# Editing a minibinder against a DUF4468 domain-containing protein

The binder covered a surface of a DUF4468 domain-containing protein from the Chryseobacterium group, where a largely hydrophobic loop lay beside polar and positively charged side chains. The binder itself was a helical miniprotein of 77 residues.

Target sequence: MKKLLLLVFLVIMTTAFGQEKMKIVAGSLGVLKDQTEVNVEVKFENVLFMKENITEAQYLENRKKQVIENPKRGEEAWKKWIEEWEKYKKEYYVDYFAKGLNKTYKNISFKKDAAAKYTLLVETNWIFPGWHAGITAMTAEITGKIKLVETDNPSTVLAEIELKKFDKFVQNEEFVMEYGRIASAYESVGRYLGREIKKSLK

Starting binder sequence: GPSEAEVKALFKIVVKSIDNNGENGSEDMKKALKKLIKFYREDPSEETFQKYLAILKESLDADAAERVMQTLKKYAA

Co-folded model of the target and the binder:
């Protein structure tokens, strides 16, 4: 009896910690019950970076100096890096978010640029880009919110969901770079949201 | 076991690679970590863990220092 009670206690604590990463703080997801397609979007405006809460411009200036002043890299490597950074922001973060959703909730097709009644909008507030140093690395983390809105009237917010410190460890070459680690974090947000939709629409 | 000076020198190499976001951390970082993993495997006590963690915290925030220690534990097992 003591061993069973201890096991149940540990499971309960683990479950509670997992749920604190994502919480519905206003409204509900109920309108999604009859939908087969939902639009997705990621906003990347006024995002703060690092534990120092610096702006994207400050973060990019610091990163530029590291790359350019590295004897093995230089300006050509920086040109490639900033091109990938912008491409991920514009195209890939939303794709990874959608991928996570589609893996965990199969009854709805989640995709960007969809002609769908509702949009799931990720508003990113804070990013820790992580780091990678050979066999040791630290994941990227994102904090922000998700809004369920009417696609044609996005000021109509039907639900608001808080996101705290979402990350994901992935063992691949993409994870070596900041934008790859951040993309993995957006996929994690999608996976958790898909579970939340499943629970909400049971 | 290894001297405190030797351990600190190896961790300085690790910290430098982390601070450089992996831009040039391949061979020196790899060698330093291999030595640190071997040292930790030979004395994986809580005392050693806290000693190494304290050294890392001189240069890294607590989350980064903890992550490096978790890497040592993983590969020393």
């Amino acid at each position: 009896m003591k061993k069973l009670l201890l096991l149940v206690f540990l499971v309960i604590m683990t479950t509670a910690f997992g749920q604190e990463k994502m919480k519905i703080v206003a409204g509900s997801l109920g309108v999604l019950k009859d939908q087969t397609e939902v639009n997705v979007e990621v906003k990347f405006e006024n995002v703060l970076f690092m534990k120092e809460n610096i702006t994207e411009a400050q973060y990019l200036e610091n990163r530029k100096k590291q790359v350019i002043e590295n004897p093995k890299r230089g300006e050509e490597a920086w040109k490639k890096w900033i091109e990938e950074w912008e491409k991920y922001k514009k195209e890939y973060y939303v794709d990874y978010f959608a991928k996570g959703l589609n893996k965990t909730y199969k009854n709805i097709s989640f995709k960007k640029d969809a002609a769908a009644k509702y949009t799931l909008l990720v508003e990113t507030n804070w990013i820790f880009p992580g780091w990678h140093a050979g066999i040791t690395a630290m994941t990227a983390e994102i904090t922000g919110k998700i809004k369920l809105v009417e696609t044609d009237n996005p000021s109509t917010v039907l639900a608001e969901i808080e996101l705290k410190k979402f990350d994901k460890f992935v063992q691949n070459e993409e994870f070596v770079m900041e934008y790859g680690r951040i993309a993995s974090a957006y996929e994690s947000v999608g996976r958790y949201l898909g579970r939340e939709i499943k629970k909400s629409l049971k | 076991g290894p001297s405190e000076a030797e351990v600190k020198a190896l961790f300085k190499i690790v910290v430098k690679s982390i601070d450089n976001n992996g831009e040039n951390g391949s061979e020196d970082m790899k060698k330093a970590l291999k030595k640190l993993i071997k040292f930790y495997r030979e004395d994986p006590s809580e005392e050693t863990f806290q000693k190494y963690l304290a050294i890392l915290k001189e240069s890294l925030d607590a989350d980064a220092a903890e992550r490096v220690m978790q890497t040592l534990k993983k590969y020393a097992a």

At the start, binder helices 1, 2 and 4 rested against the target loop running from W131 to M138. In the binder loop after helix 1, G22 formed a backbone hydrogen bond with target H132, and E23 formed salt bridges with target R63 and R73.

Every structure and binding outcome described here came from computational prediction, and none was measured. Each variant was compared with the template, meaning the best design up to that point.

## 1. A64S

Binder A64, in helix 4, lay against target W131. With serine in its place, the modelled interaction got stronger, and A64S entered the template. The serine kept the contact with W131 and added a hydrogen bond to it, while binder V68 also settled against the ring. A hydroxyl probably suited this spot because it offered the tryptophan a polar partner with little extra bulk.

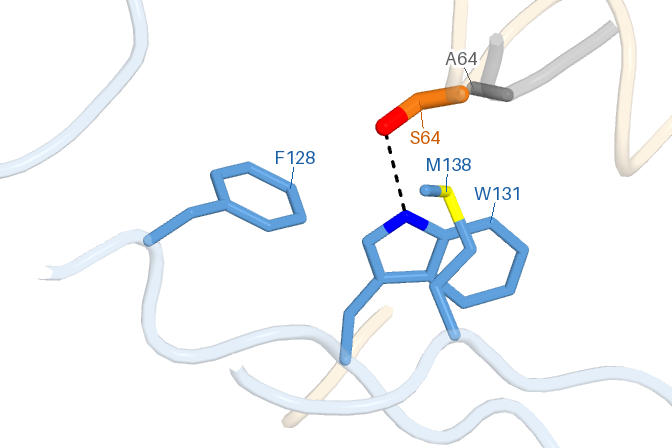
A64S near target F128, W131 and M138, with the old side chain in gray, the new one in orange and target residues in blue. These views use one predicted model apiece and draw its polar contacts as dashes; a bond that most other predictions lack is treated as absent in the text.

## 2. L33F

In helix 2, binder L33 touched target I135. Changing it to phenylalanine strengthened the modelled interaction, and the edit was carried forward. F33 met the same isoleucine, and its broad ring may have covered that hydrophobic side chain more fully. The gain came despite two lost contacts, those of binder N20 with target Q66 and binder T71 with target I135.

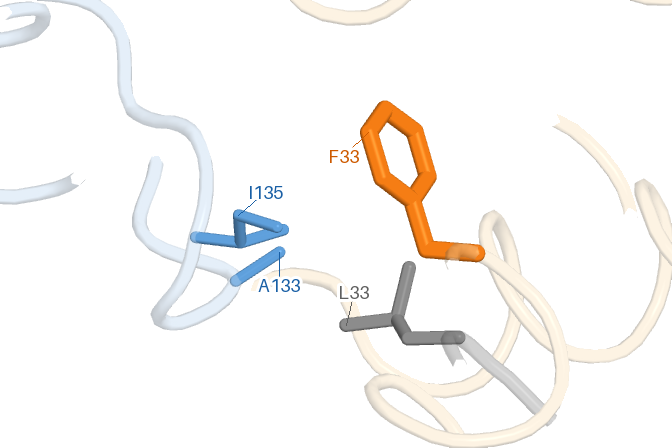
L33F beside target A133 and I135.

## 3. M29E

Binder M29, also in helix 2, only grazed target A133, I135 and T136. Glutamate here made the modelled interaction much weaker, so methionine stayed. E29 retained just a faint contact with A133. Elsewhere, binder N21 gained a hydrogen bond to target E178 and binder E23 a salt bridge with target R73, but these did not compensate. Losing a hydrophobic side chain beside a nonpolar patch was a plausible cost.

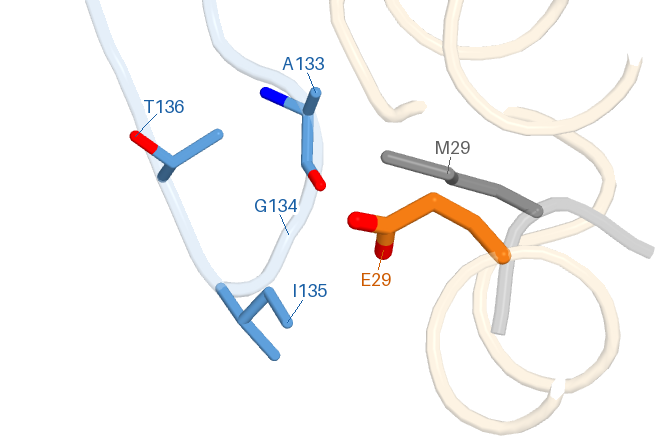
M29E with target A133, G134, I135 and T136.

## 4. M29A

The same binder methionine, with its light contacts to target A133, I135 and T136, was shortened to alanine. The modelled interaction again weakened sharply, and the edit was dropped. A29 had no stable contact with the target, although binder E23 gained the salt bridge with target R73. Since alanine is neutral, charge alone could not explain both results. Methionine may have filled space that supported the binder's helices at the interface.

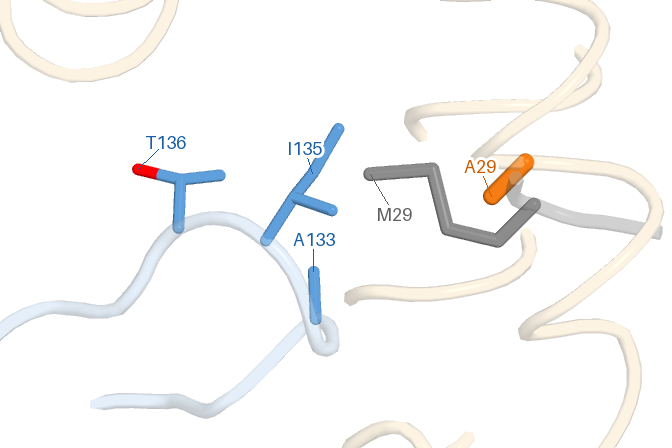
M29A with target A133, I135 and T136.

## 5. V68H

Binder V68, in helix 4, leaned on target W131 and was replaced by histidine. The modelled interaction became far weaker, leaving the template unchanged. The variant could not be placed reliably on the target, so its contacts were uncertain. A larger, more polar ring may not have fitted where the compact valine had met the tryptophan.

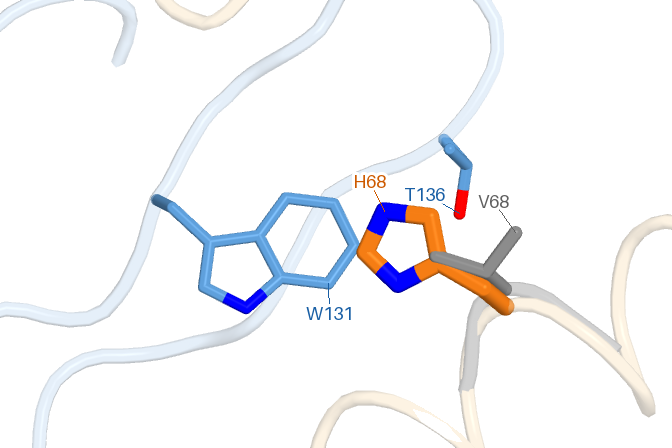
V68H near target W131 and T136, with the variant laid onto the template's pose.

## 6. K30F

Binder K30, in helix 2, had no lasting contact with the target. Phenylalanine at this position gave a weaker modelled interaction and was not kept. F30 found no steady partner either, so the contacts did not explain the result.

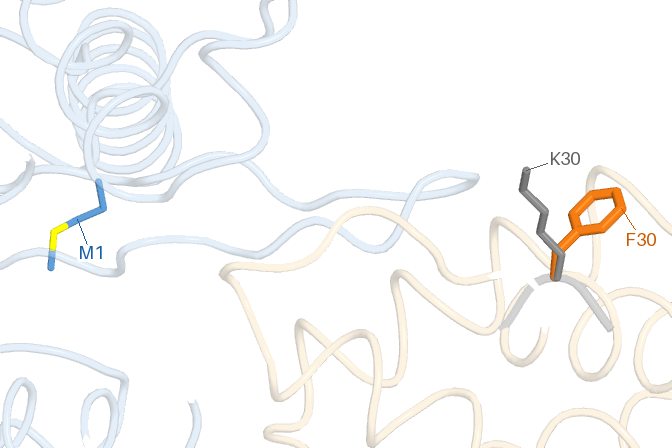
K30F shown with target M1.

## 7. D61A

Binder D61 sat in the loop before helix 4, against target K51. When it became alanine, the modelled interaction got weaker, and the template kept aspartate. A61 only brushed K51, while binder D63 picked up a contact with target M138. Aspartate's reach and negative charge probably suited the neighbouring lysine better than a methyl group did.

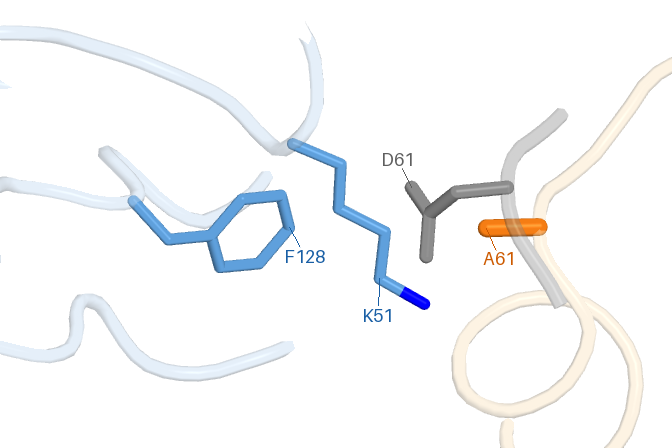
D61A beside target K51 and F128.

## 8. S64M

Binder S64, which touched target W131 and hydrogen-bonded to it, was exchanged for methionine. A far weaker modelled interaction resulted, and serine remained. No dependable binding arrangement emerged for this variant. Methionine lacked the hydroxyl and was probably too long for a site that had accommodated alanine and serine.

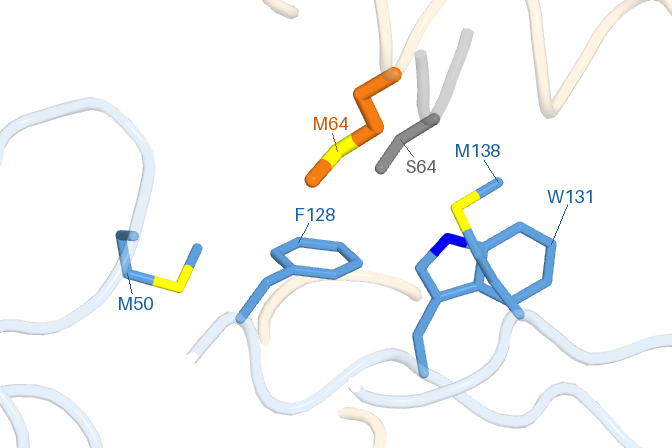
S64M among target M50, F128, W131 and M138.

## 9. I18T

In helix 1, binder I18 rested on target W131, and its backbone hydrogen-bonded to target Q66. Threonine weakened the modelled interaction greatly and was set aside. T18 still touched W131, but its backbone lacked the bond to Q66, the binder shifted on the target, and binder D63 lost its salt bridge with target K51. Isoleucine's hydrophobic shape may have helped to seat the whole binder.

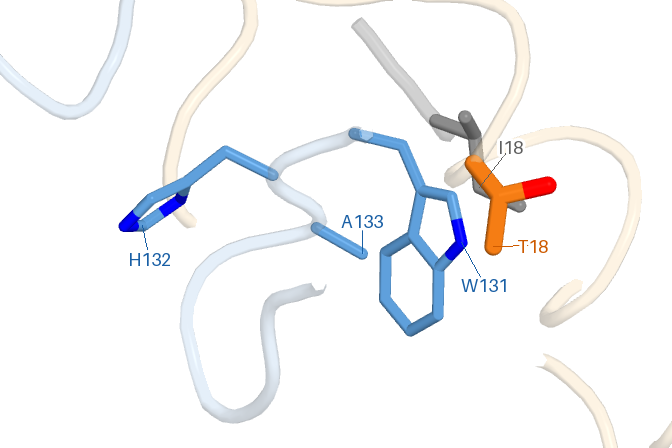
I18T near target W131, H132 and A133.

## 10. R67A

Binder R67, in helix 4, lay along target W131 and donated a hydrogen bond to the backbone of target A137. Trimming it to alanine left the modelled interaction weaker, so arginine was retained. A67 touched target W131 and M138, and contacts appeared between binder M29 and target A133 and between binder D63 and target K51. These apparently could not replace the long side chain and its hydrogen bond.

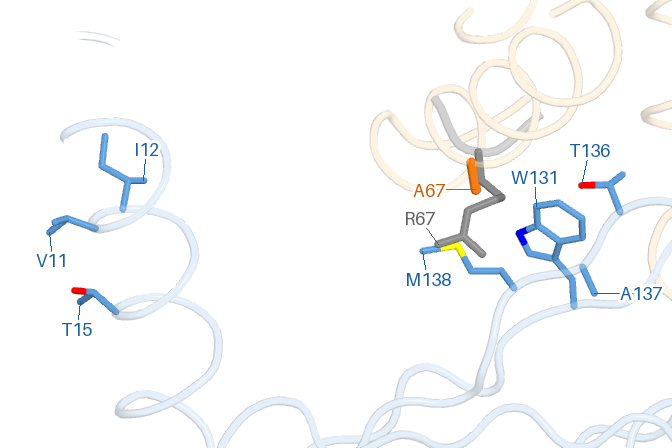
R67A with target residues including W131, T136, A137 and M138.

## 11. N24E

Binder N24, in the loop after helix 1, had no consistent partner on the target. With glutamate there, the modelled interaction stayed about the same, and the template did not change. E24 did form a salt bridge with target K72. Such a pair can yield little overall, perhaps because two flexible, charged side chains must give up motion and surrounding water to meet.

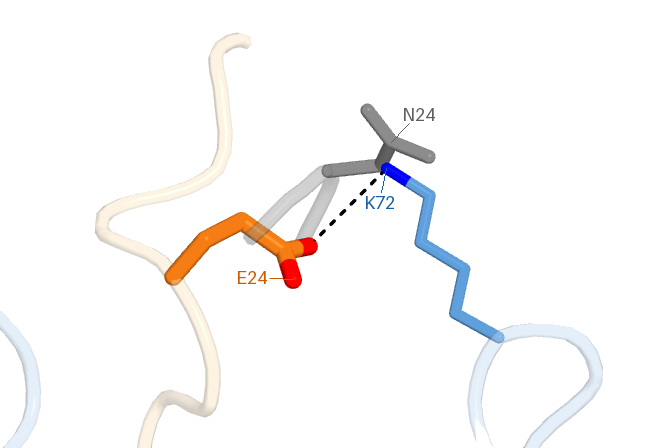
N24E and target K72, with the old binder laid onto the new pose.

## 12. S64L

Leucine was tried in place of binder S64, the hydrogen-bonding neighbour of target W131. The modelled interaction was much weaker, and the edit was discarded. As with methionine, the prediction did not settle on a trustworthy placement. Together, the variants at this position suggested that there was room only for a small residue, however well a large hydrophobic one might pair with tryptophan elsewhere.

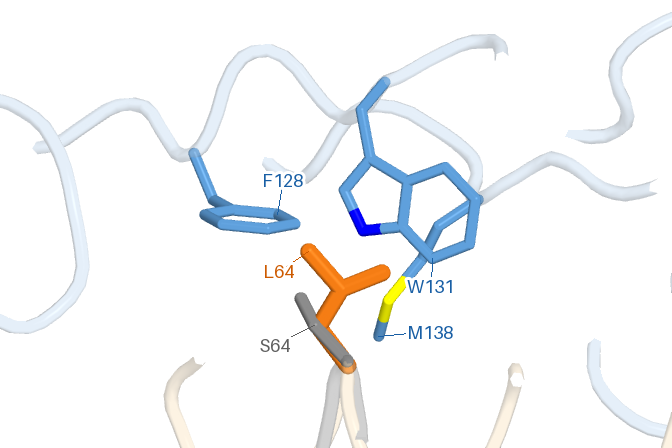
S64L near target F128, W131 and M138, with the variant laid onto the template's pose.

## 13. D61E

Binder D61, in contact with target K51, was lengthened to glutamate. This weakened the modelled interaction, and aspartate stayed. E61 still touched K51, so the contacts offered no clear cause. Taken with D61A, the result suggested that negative charge alone was not enough, and that aspartate's length or its fit within the binder loop mattered.

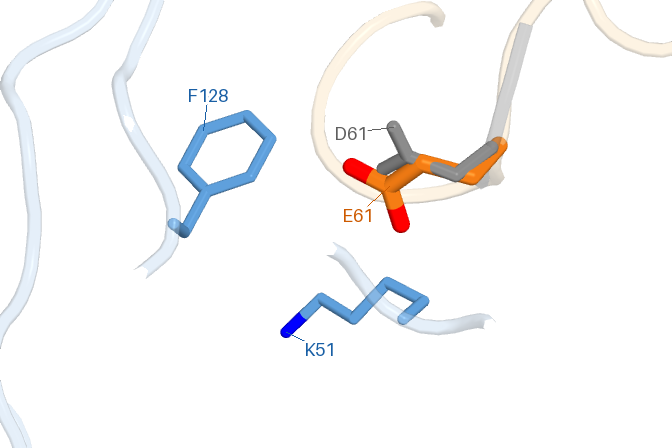
D61E beside target K51 and F128.

## 14. D63I

Binder D63, early in helix 4, formed a salt bridge with target K51. Substituting isoleucine made the modelled interaction far weaker, and the template was left as it was. I63 lay against target M138 instead, and binder M29 gained contact with target A133. The added hydrophobic contact was probably a poor exchange for the charge pair.

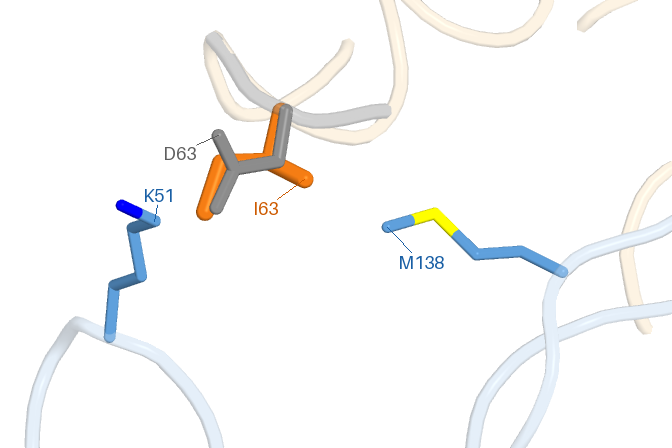
D63I with target K51 and M138.

## 15. N24D

Binder N24, still without a steady target contact, was changed to aspartate. The modelled interaction grew stronger, and N24D joined A64S and L33F in the template. D24 formed a hydrogen bond with target N70. Because glutamate had brought the same charge without a gain, the benefit probably depended on where the shorter side chain held its carboxylate.

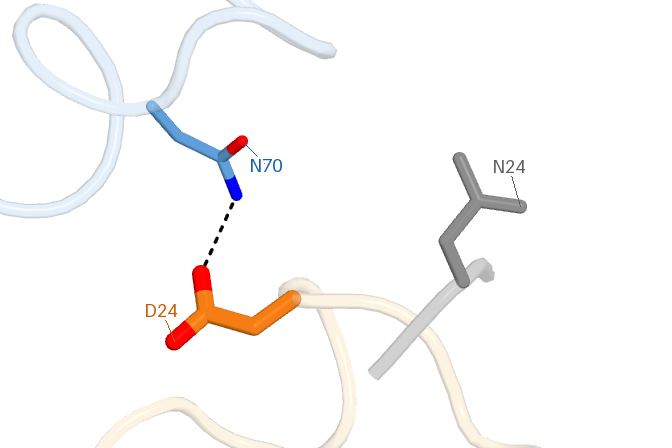
N24D and target N70, with the old binder laid onto the new pose.

## 16. I18R

In the updated template, binder I18 still sat against target W131. Arginine in its place produced a much weaker modelled interaction and was not adopted. R18 also touched W131, but the backbone of binder D19 lost its hydrogen bond to target Q66, and binder N21 lost its bonds to the backbones of target H132 and V176. As with threonine, merely reaching the tryptophan seemed insufficient, and isoleucine's shape probably kept nearby polar groups aligned.

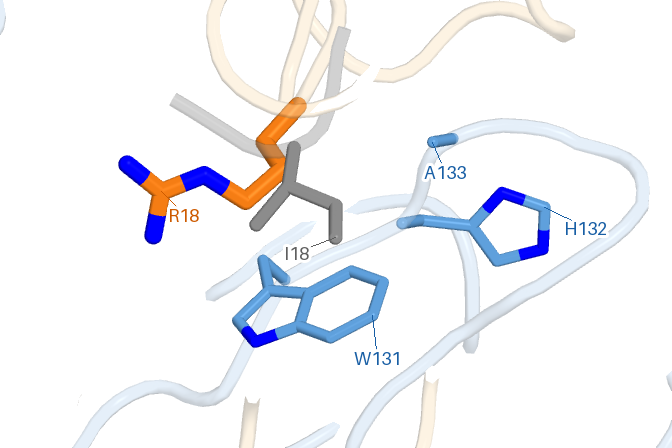
I18R near target W131, H132 and A133.

## 17. D61E

Binder D61, lying against target K51, was changed to glutamate in the template that now carried N24D. Once more the modelled interaction got weaker, and aspartate was kept. E61 preserved the contact with K51, which again left the loss unexplained, but the preference for aspartate held in both backgrounds.

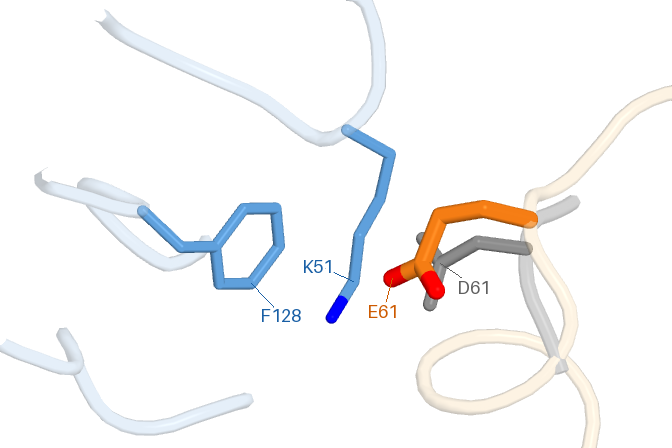
D61E shown with target K51 and F128.

## The resulting design

The best design overall was variant 15, which combined N24D, L33F and A64S. Its modelled interaction was far stronger than that of the starting binder, and its interface was predicted with confidence.

Final binder sequence: GPSEAEVKALFKIVVKSIDNNGEDGSEDMKKAFKKLIKFYREDPSEETFQKYLAILKESLDADSAERVMQTLKKYAA

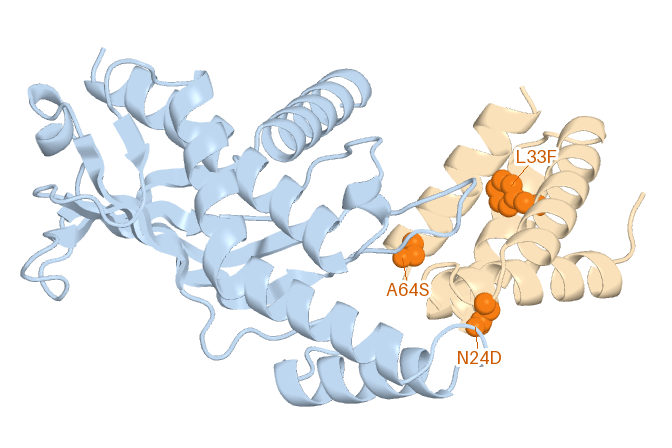
The whole final complex, with the target in pale blue, the binder in pale orange and the side chains from N24D, L33F and A64S as orange spheres.

## What this target wanted from a binder

The predictions favored a close fit around target W131, supplied by binder I18, S64, R67 and V68. That meant branched hydrophobic side chains at 18 and 68, a small hydrogen-bonding one at 64, and an arginine at 67 that reached the backbone of target A137. Further along the target loop, I135 was met by the aromatic binder residues F33 and Y75, and target T136 by the hydroxyl of binder T71. Methionine was preferred at binder position 29 despite its sparse contacts.

Around this core, the predictions favored well-placed acidic groups: binder D61 and D63 at target K51, binder E23 at target R63 and R73, and binder D24 at target N70. Aspartate outperformed glutamate at both 24 and 61. Binder N21 and G22 added hydrogen bonds to the target's backbone, although neither was varied.

The binder changes to avoid, according to the predictions, were bulk at 64, histidine at 68, polar or charged replacements at 18, phenylalanine at 30, removal of the long side chains at 29 and 67, and trading the salt bridge at 63 for hydrophobic contact.